User: The target is a cyclic nucleotide-binding domain-containing protein from the Terrabacteria group, and the binder is a small designed protein.
Target sequence: MKELIALKQVPLFTALTLEQLASVDRLMVTRQYAKGETLFRRGDVGGELYVVVEGDVRVHLDHGGQEVTLVRHRAGSALGEMSVFDEQPRSASAQAMSDTTVRVLRRDRLQAIVHEHPEVMLEFIKNLSQRLRAMDEKLESAAPPASPSGPAGHLPVNGEELTATP
Starting binder sequence: MSPRYQRLLAYLILVLLRAYYQAEYYYIARANGEDVDDFDDDDDDDFDDDDVLDPDFVRRVLYSPGFSPRRALRLLRAYRRVARRRR

This is the structural model for those sequences.
């Protein structure tokens, strides 16, 4: 149950029904990480999306022995979701900051579903377009936001990463 | 559905994801009083009907330096207009 609640908070999955989320959940596996364990390193071949069910994950760069934290993800937060759709290497490293449980969706699992049921990609596009249009309307109205939506700060593209500074 | 069309949809999903997180970044920055102006791009009509069905073109938009949430919405609108004619 809390796994499905966490999945529903992910932007990619937000508008899916609980039945649809259960279908996606059946493609995922659970992994557990102890405090300090690494989920993935910068430069790794990607292809896995992670949804944090419990615990927290720090996304960071390690350059010259100095670690720079880019973002922290808690329960209901996702990281690496672009990696299931592109072939780009990981742009940063991810580390568990406490005992952490995640649900993991692999690219090959999603590709198998898309091959069998290609209409699911149209549902993703429909859901994302609705969320983007709603955000664009908020920005055009110039109204101050009541609260920020979802965790942010992990949008790597071609080695560039947009980081929301806390 | 062809592998080419699946690649097209995958790149459209990536465009929408990048646009969503970029719009969210601007929204948070404006709430904190920062002056961010990347949301207001030039009005153009550079999406030919043939381009929006080409996965390589959509990929180029995804990684372009001129990428913005409004450009992504224009791309999606153009795609939907053209896609109605296919199925």
The structures and the binding outcomes are all computed, not measured, so even plausible effects remain predictions.
The first trial makes two edits to the starting design, which serves as the reference: A19→L in helix 1 and Y63→R in helix 3. A19 packs against the target's L132, while Y63 only grazes the target's D86 and Q88. Is this pair bad news for binding?

Model: Yes, it's predicted to be very bad news. The model no longer places the binder with confidence, so there are no new contacts to read and no way to say which edit is at fault. Leucine is bulkier than alanine, so crowding at 19 is one possibility. The reference stays as it was.

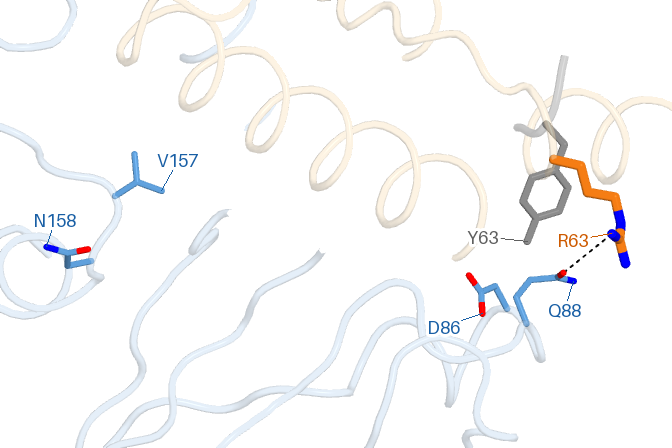
Close-up of Y63→R near the target's D86 and Q88, with the old side chain in gray, the new one in orange and the target's residues in blue. Dashes in these pictures mark polar contacts in a single prediction; the text follows the consensus of the predictions, so the two can differ.

User: The next trial makes three edits: E24→Q and I28→A in helix 1, and E34→L in the loop after it. E24 lies lightly against the target's M135, and neither I28 nor E34 has a steady contact. If these were adopted, would they be worth keeping for binding purposes?

Model: Yes, predicted binding improves with them, and this design becomes the reference. Q24 now packs on M135, L34 packs on the target's H63, and A28 lightly touches V68, T69 and L70. The pose also shifts, bringing the binder's Y25 against L61 and into a hydrogen bond with H63. Trading two acids for a neutral and an oily side chain probably suits these surfaces better, but the three edits can't be separated.

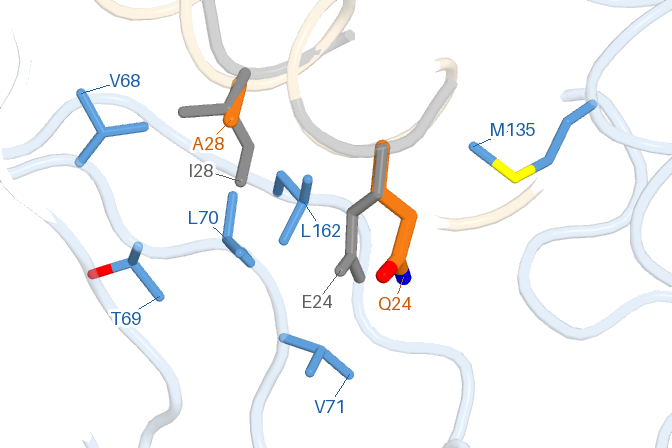
Close-up of E24→Q and I28→A near the target's M135, V68 and L70, with the old binder laid onto the new pose.

User: Now two helix 1 tyrosines change: Y25→M and Y27→T. Y25 packs on the target's L61, H63 and L70 and hydrogen-bonds to H63. Y27 packs on K138 and L139 and hydrogen-bonds to their backbone. Will this let the binder engage the target more strongly?

Model: No, much less strongly, by prediction. M25 keeps only L61, and T27 just brushes M135 and L139. The likely reason is lost contact area and hydrogen bonding, since threonine is far smaller than tyrosine and methionine can't replace the hydroxyl. The trial doesn't show which loss matters more, and the reference is unchanged.

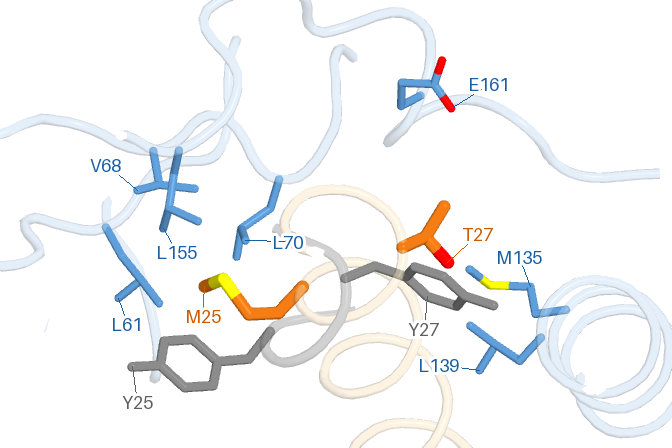
Close-up of Y25→M and Y27→T near the target's L61, L70, M135 and L139.

User: Next come A29→L in helix 1 and F39→Y in the loop beyond it. A29 barely meets the target's V68, and F39 packs on L139. Would you call this pair bad news for binding?

Model: No, it's predicted to be good news, and the pair is carried forward as the new reference. L29 now packs on H63 and V68. Y39 keeps L139 and adds a hydrogen bond to the target's D136. The binder's R30 also regains its hydrogen bond to the backbone of L139. A larger oily side chain at 29 and a hydroxyl at 39 both plausibly help, though neither was tried alone.

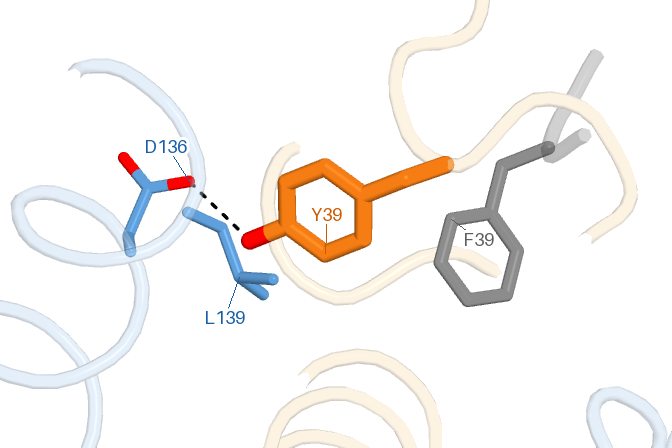
Close-up of F39→Y near the target's D136 and L139.

User: This trial puts acids at two helix 1 tyrosines, Y21→E and Y25→E. Y21 packs on the target's M82, and Y25 packs on L61 and H63 with its hydrogen bond to H63. If adopted, would the pair be worth keeping?

Model: Not especially; predicted binding barely changes, so the reference stays. E21 swaps M82 for a hydrogen bond to the target's S91, and E25 still packs on L61 but loses H63. The new polar contact may offset some of what the tyrosines gave up. At least in this pairing, the bond from Y25 to H63 looks dispensable.

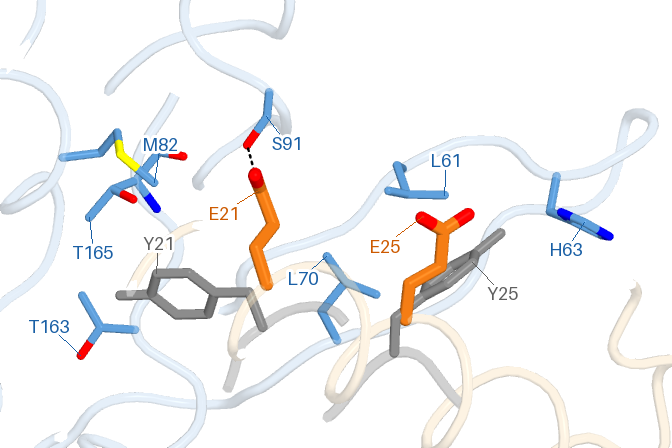
Close-up of Y21→E and Y25→E near the target's M82, S91, L61 and H63.

User: Three edits now: Y5→L and R18→E in helix 1, and Y63→M in helix 3. Y5 only skims the target's L122, R18 only skims M82, and Y63 has no steady contact. Will they let the binder hold the target more strongly?

Model: No, far less strongly, according to the prediction. E18 does pack on M82, but L5 and M63 have no steady contact. The pose shifts, and the binder's R70 loses its salt bridges with the target's D136 and E140. Those lost charge pairs are a plausible part of the drop, but no single edit can be blamed. The reference holds.

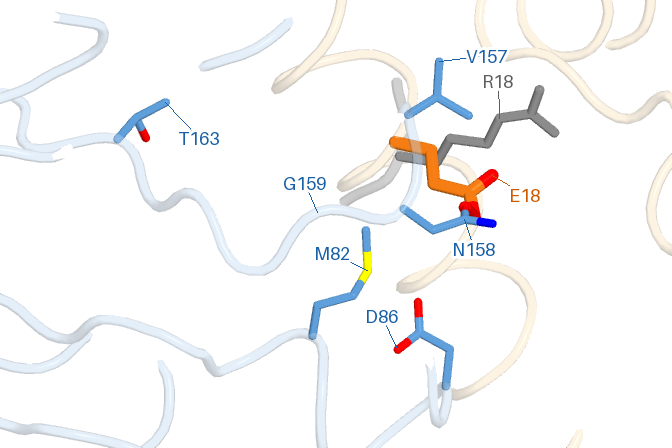
Close-up of R18→E near the target's M82 and D86.

User: Helix 4 is next, with R70→A and L76→P. R70 packs on the target's D136 and forms salt bridges with D136 and E140, while L76 packs on S129. Is this bad news for the binder?

Model: Yes, very bad news by prediction, and the reference is kept. Neither new residue has a steady contact, the pose shifts, and the binder's L73 lets go of L132 and D136. Alanine can't pair with the two acids, and proline tends to disrupt a helix, so either edit could contribute.

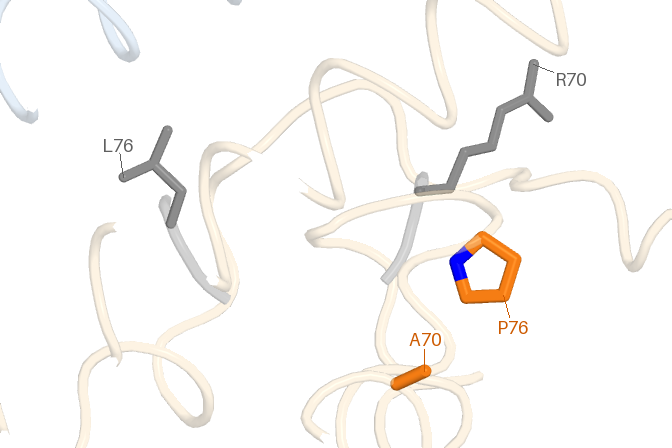
Close-up of R70→A and L76→P with the old binder laid onto the new pose; no target residue is close enough to be drawn.

User: Back in helix 1, the edits are I13→E and R30→K. I13 packs on the target's F85, M121, F124 and I125. R30 packs on L139 and hydrogen-bonds to its backbone. Would these be worth keeping?

Model: No, predicted binding declines sharply with them. E13 stays against F85, F124 and I125 but drops M121. K30 keeps the backbone bond to L139, adds one to A142 and packs there. As lysine largely replaces arginine's role, the likelier problem is a charged acid among oily side chains, though the two edits were not separated. The reference is unchanged.

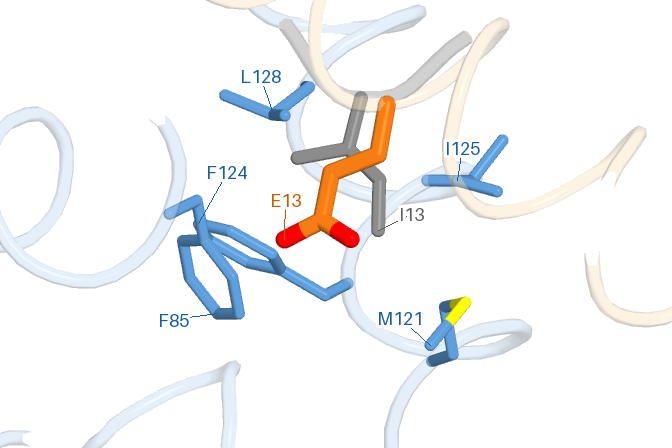
Close-up of I13→E near the target's F85, M121, F124 and I125.

User: The next set is A10→F and Y25→F in helix 1, with L73→K in helix 4. A10 lightly touches the target's F85 and M121, Y25 packs on L61 and H63 and hydrogen-bonds to H63, and L73 packs on L132 and D136. Does the binder engage the target more strongly with these?

Model: No, the prediction is much weaker engagement. F10 packs on F85, and F25 keeps L61 and H63 and adds L162, without the hydrogen bond. K73 forms salt bridges with D136 and E140, but in the shifted pose R70 loses its own bridges to those same acids. The new lysine may simply displace the arginine's pairing, at the cost of leucine's oily contact. The reference stays put.

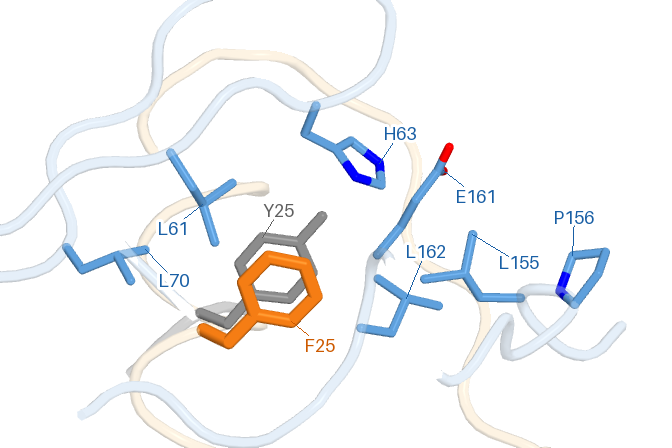
Close-up of Y25→F near the target's L61, H63 and L162.

User: A10 changes again, this time A10→L, together with D41→F in a loop. A10 still only brushes the target's F85 and M121, and D41 has no steady contact. Is that bad news for binding?

Model: Neither good nor bad; the prediction is about level, and the reference remains. L10 packs on F85, F41 barely meets D136, and the binder's Q24 gains V71. A modest oily side chain at 10 seems to fit, but it adds little beside the oily neighbours already there.

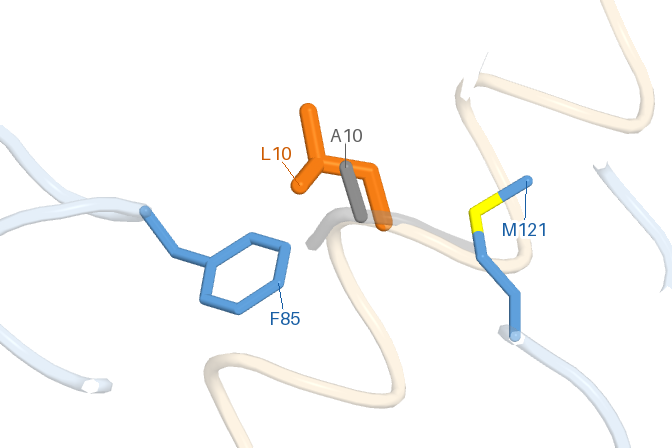
Close-up of A10→L near the target's F85 and M121.

User: Three more edits: R18→L and L29→R in helix 1, and L62→S in helix 3. R18 grazes the target's M82, L29 packs on H63 and V68, and L62 has no steady contact. If adopted, would they be worth keeping?

Model: No, predicted binding falls a long way, and the reference stands. L18 packs on M82, but R29 hardly touches V68 and S62 touches nothing steadily. The pose shifts, and R30 loses L139. A charged arginine is probably a poor substitute for leucine beside V68, although the other edits may share the blame.

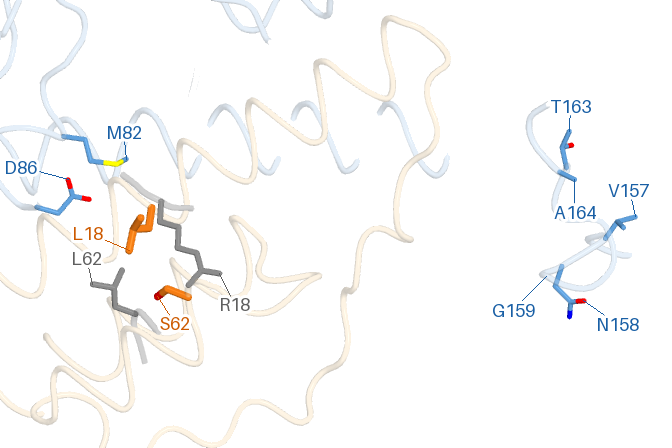
Close-up of R18→L and L62→S near the target's M82 and D86.

User: Now Y25→E returns, paired with L76→V in helix 4. Y25 packs on the target's L61 and H63 and hydrogen-bonds to H63, and L76 packs on S129. Will the binder engage the target more strongly?

Model: About as strongly, by prediction, so nothing is carried forward. E25 packs on L61 and L70, and V76 lightly touches I125 and S129. R30 loses L139, while the binder's L12 gains I125. Valine is a smaller oily side chain than leucine, which may be why 76 tolerates it.

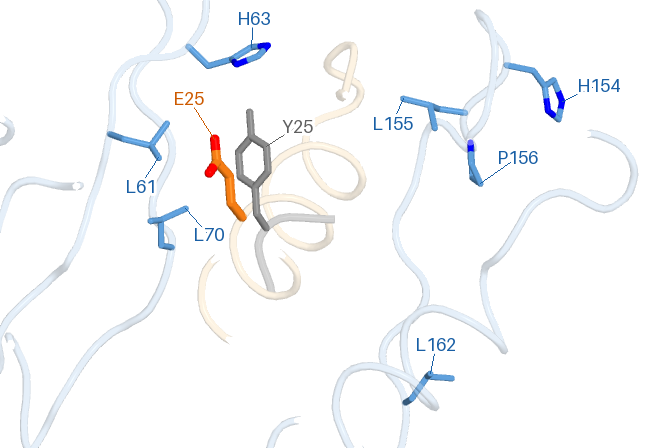
Close-up of Y25→E near the target's L61, H63 and L70.

User: The next pair is Y27→D in helix 1 and Y39→M in the loop. Y27 packs on the target's M135, K138 and L139. Y39 packs on D136 and L139 and hydrogen-bonds to D136. Is this bad news?

Model: Neither bad nor good; predicted binding is about the same, and the reference is kept. D27 forms a salt bridge with K138 and still packs on M135 and K138. M39 holds L139 but gives up D136. The new charge pair may make up for the lost tyrosine contacts.

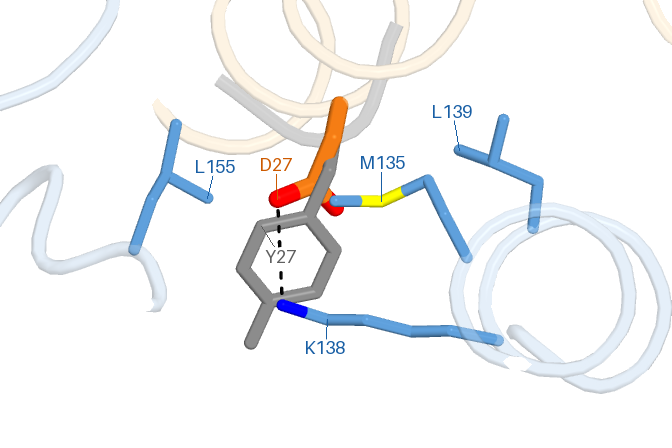
Close-up of Y27→D near the target's M135, K138 and L139.

User: Helix 1 takes three edits here: A23→Y, Y26→W and L29→E. In the reference, A23 packs on the target's M135, Y26 on L139, and L29 on H63 and V68. Would these be worth keeping for binding?

Model: No, predicted binding declines with them, though less drastically than in the worst trials. Y23 gains plenty, packing on L132, M135, D136 and L139 with a hydrogen bond to D136, and W26 keeps L139. But E29 leaves H63 and V68 for a faint touch on H154 and L155, and in the shifted pose Y25 loses H63. An acid is likely a poor match for the oily spot that L29 fills. The reference survives.

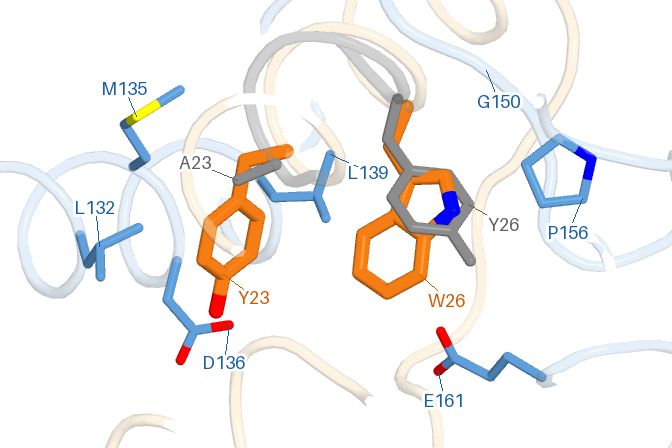
Close-up of A23→Y and Y26→W near the target's L132, M135, D136 and L139.

User: R18 is edited once more, as R18→F, alongside D37→V in the loop. R18 barely reaches the target's M82, and D37 has no steady contact. Does this make for stronger engagement?

Model: No, much weaker, as predicted, and the reference is unchanged. F18 packs on M82 and V37 still touches nothing steadily, while Y25 loses H63 and R30 loses L139. Those losses fit the decline, but the contacts don't explain why these edits would cause them.

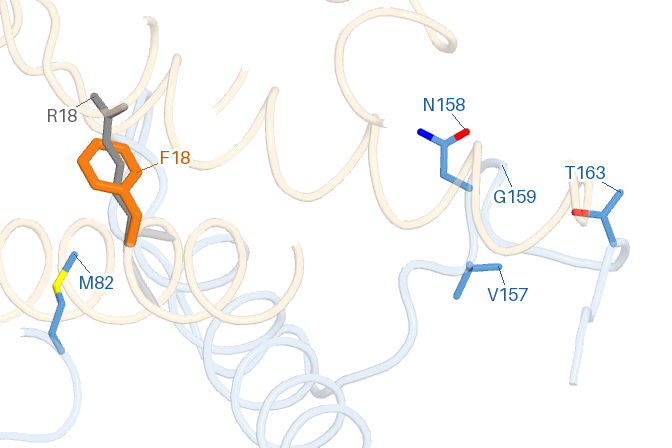
Close-up of R18→F near the target's M82.

User: This trial combines L17→W in helix 1 with A72→M and L73→H in helix 4. L17 packs on the target's M82, F124 and L128, A72 just touches L132, and L73 packs on L132 and D136. Is it bad news for binding?

Model: Yes, the prediction is very bad news. W17 keeps only M82, M72 has no steady contact, and H73 packs on L132 and hydrogen-bonds to D136. The pose shifts, and R70 loses its salt bridge with D136. Tryptophan may be too large for the place L17 occupies, but the edits came together. The reference remains.

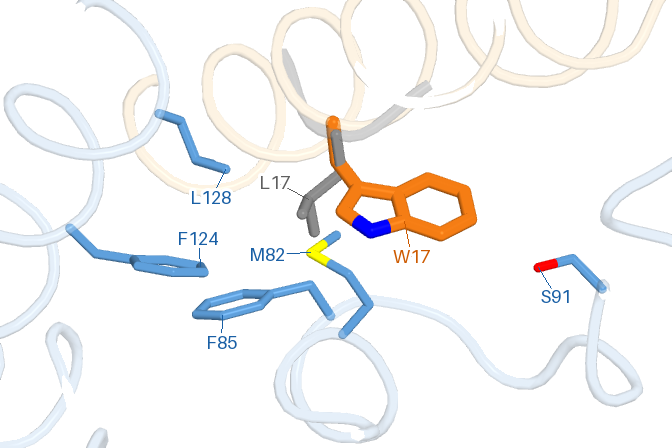
Close-up of L17→W near the target's M82, F124 and L128.

User: Now M1→L at the binder's start and L76→R in helix 4. M1 packs on the target's P118, and L76 packs on S129. If adopted, is this pair worth keeping?

Model: No, predicted binding declines, so the reference stays. L1 still packs on P118, and R76 packs on I125 and S129. The contacts look no poorer, so they don't explain the result. One possible cause is the added positive charge, since the target's R133 is nearby.

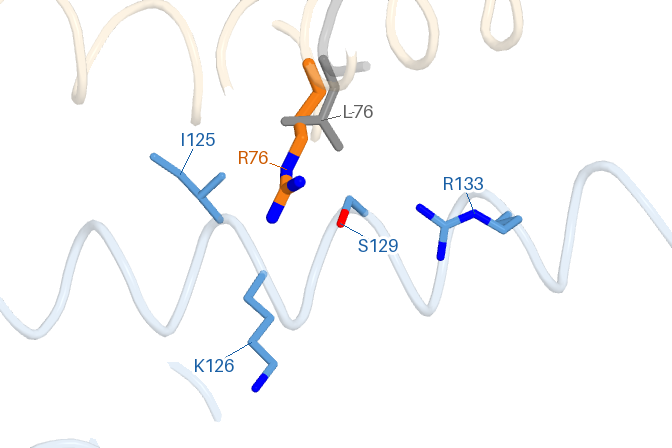
Close-up of L76→R near the target's I125, S129 and R133.

User: The next trial has Y20→F and Y21→F in helix 1 and Y63→L in helix 3. Y20 packs on the target's R131, L132 and M135, Y21 packs on M82, and Y63 has no steady contact. Will the target be held more strongly?

Model: About as strongly, by prediction, so the reference is not replaced. F20 keeps R131 and L132, F21 moves to L61, L70 and S91, and L63 has no steady contact. The pose shifts and L76 loses S129. Phenylalanine keeps the aromatic ring, which may be most of what matters at 20 and 21.

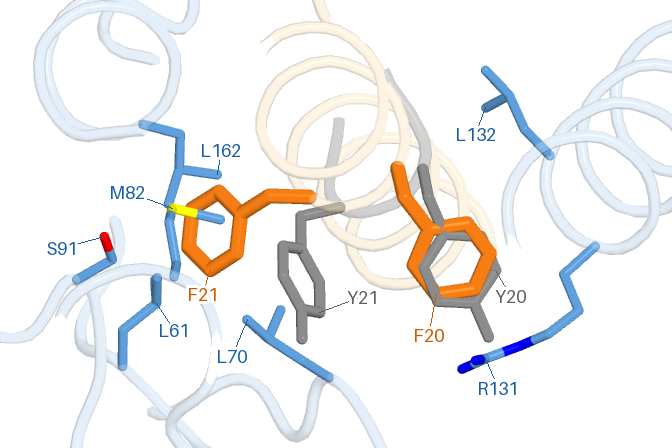
Close-up of Y20→F and Y21→F near the target's R131, L132, M82 and L70.

User: Which design ends up best, and what does this target want from a binder?

Model: The best is the reference set by the A29→L and F39→Y trial, which also carries E24→Q, I28→A and E34→L. It is predicted to bind far better than the starting design.
Final binder sequence: MSPRYQRLLAYLILVLLRAYYQAQYYYALRANGLDVDDYDDDDDDDFDDDDVLDPDFVRRVLYSPGFSPRRALRLLRAYRRVARRRR

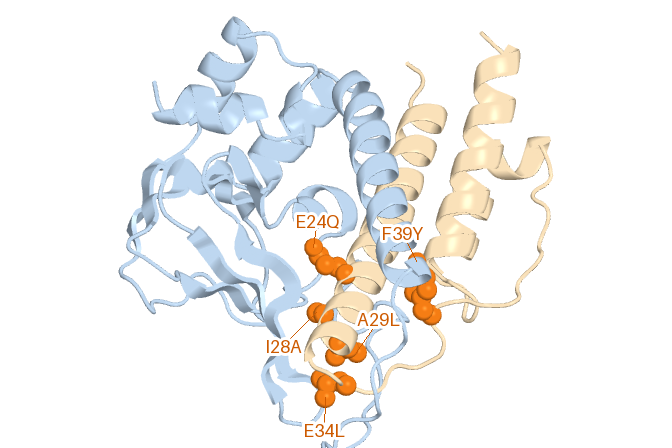
The whole final complex, with the target in pale blue, the binder in pale orange and the side chains that differ from the start as orange spheres.

The predictions favor an oily face on helix 1. L9, I13, L16 and L17 meet the target's F85, M121, L122, F124, I125 and L128, and want medium-sized oily side chains; an acid at 13 and a tryptophan at 17 both appear in trials that fall far. L29 also looks best oily, beside H63 and V68, since both trials that put a charge there decline.

Around M135, K138 and L139, position 27 seems to want either an aromatic ring or an acid that can pair with K138. R30 reaches the backbone of L139, and Y39 adds D136, though methionine at 39 is tolerated alongside D27.

On helix 4, the predictions favor keeping R70 for the acids D136 and E140, and L73 for L132 and D136. Position 76 accepts leucine or valine, while proline and arginine come with losses.

Some positions stay uncertain. Glutamate at 25 is tolerated twice, whereas methionine and phenylalanine appear only in trials that fall far, each with other edits. Every replacement of R18 also comes with a large drop, always in company and without a clear cause in the contacts, so leaving it alone is the cautious choice.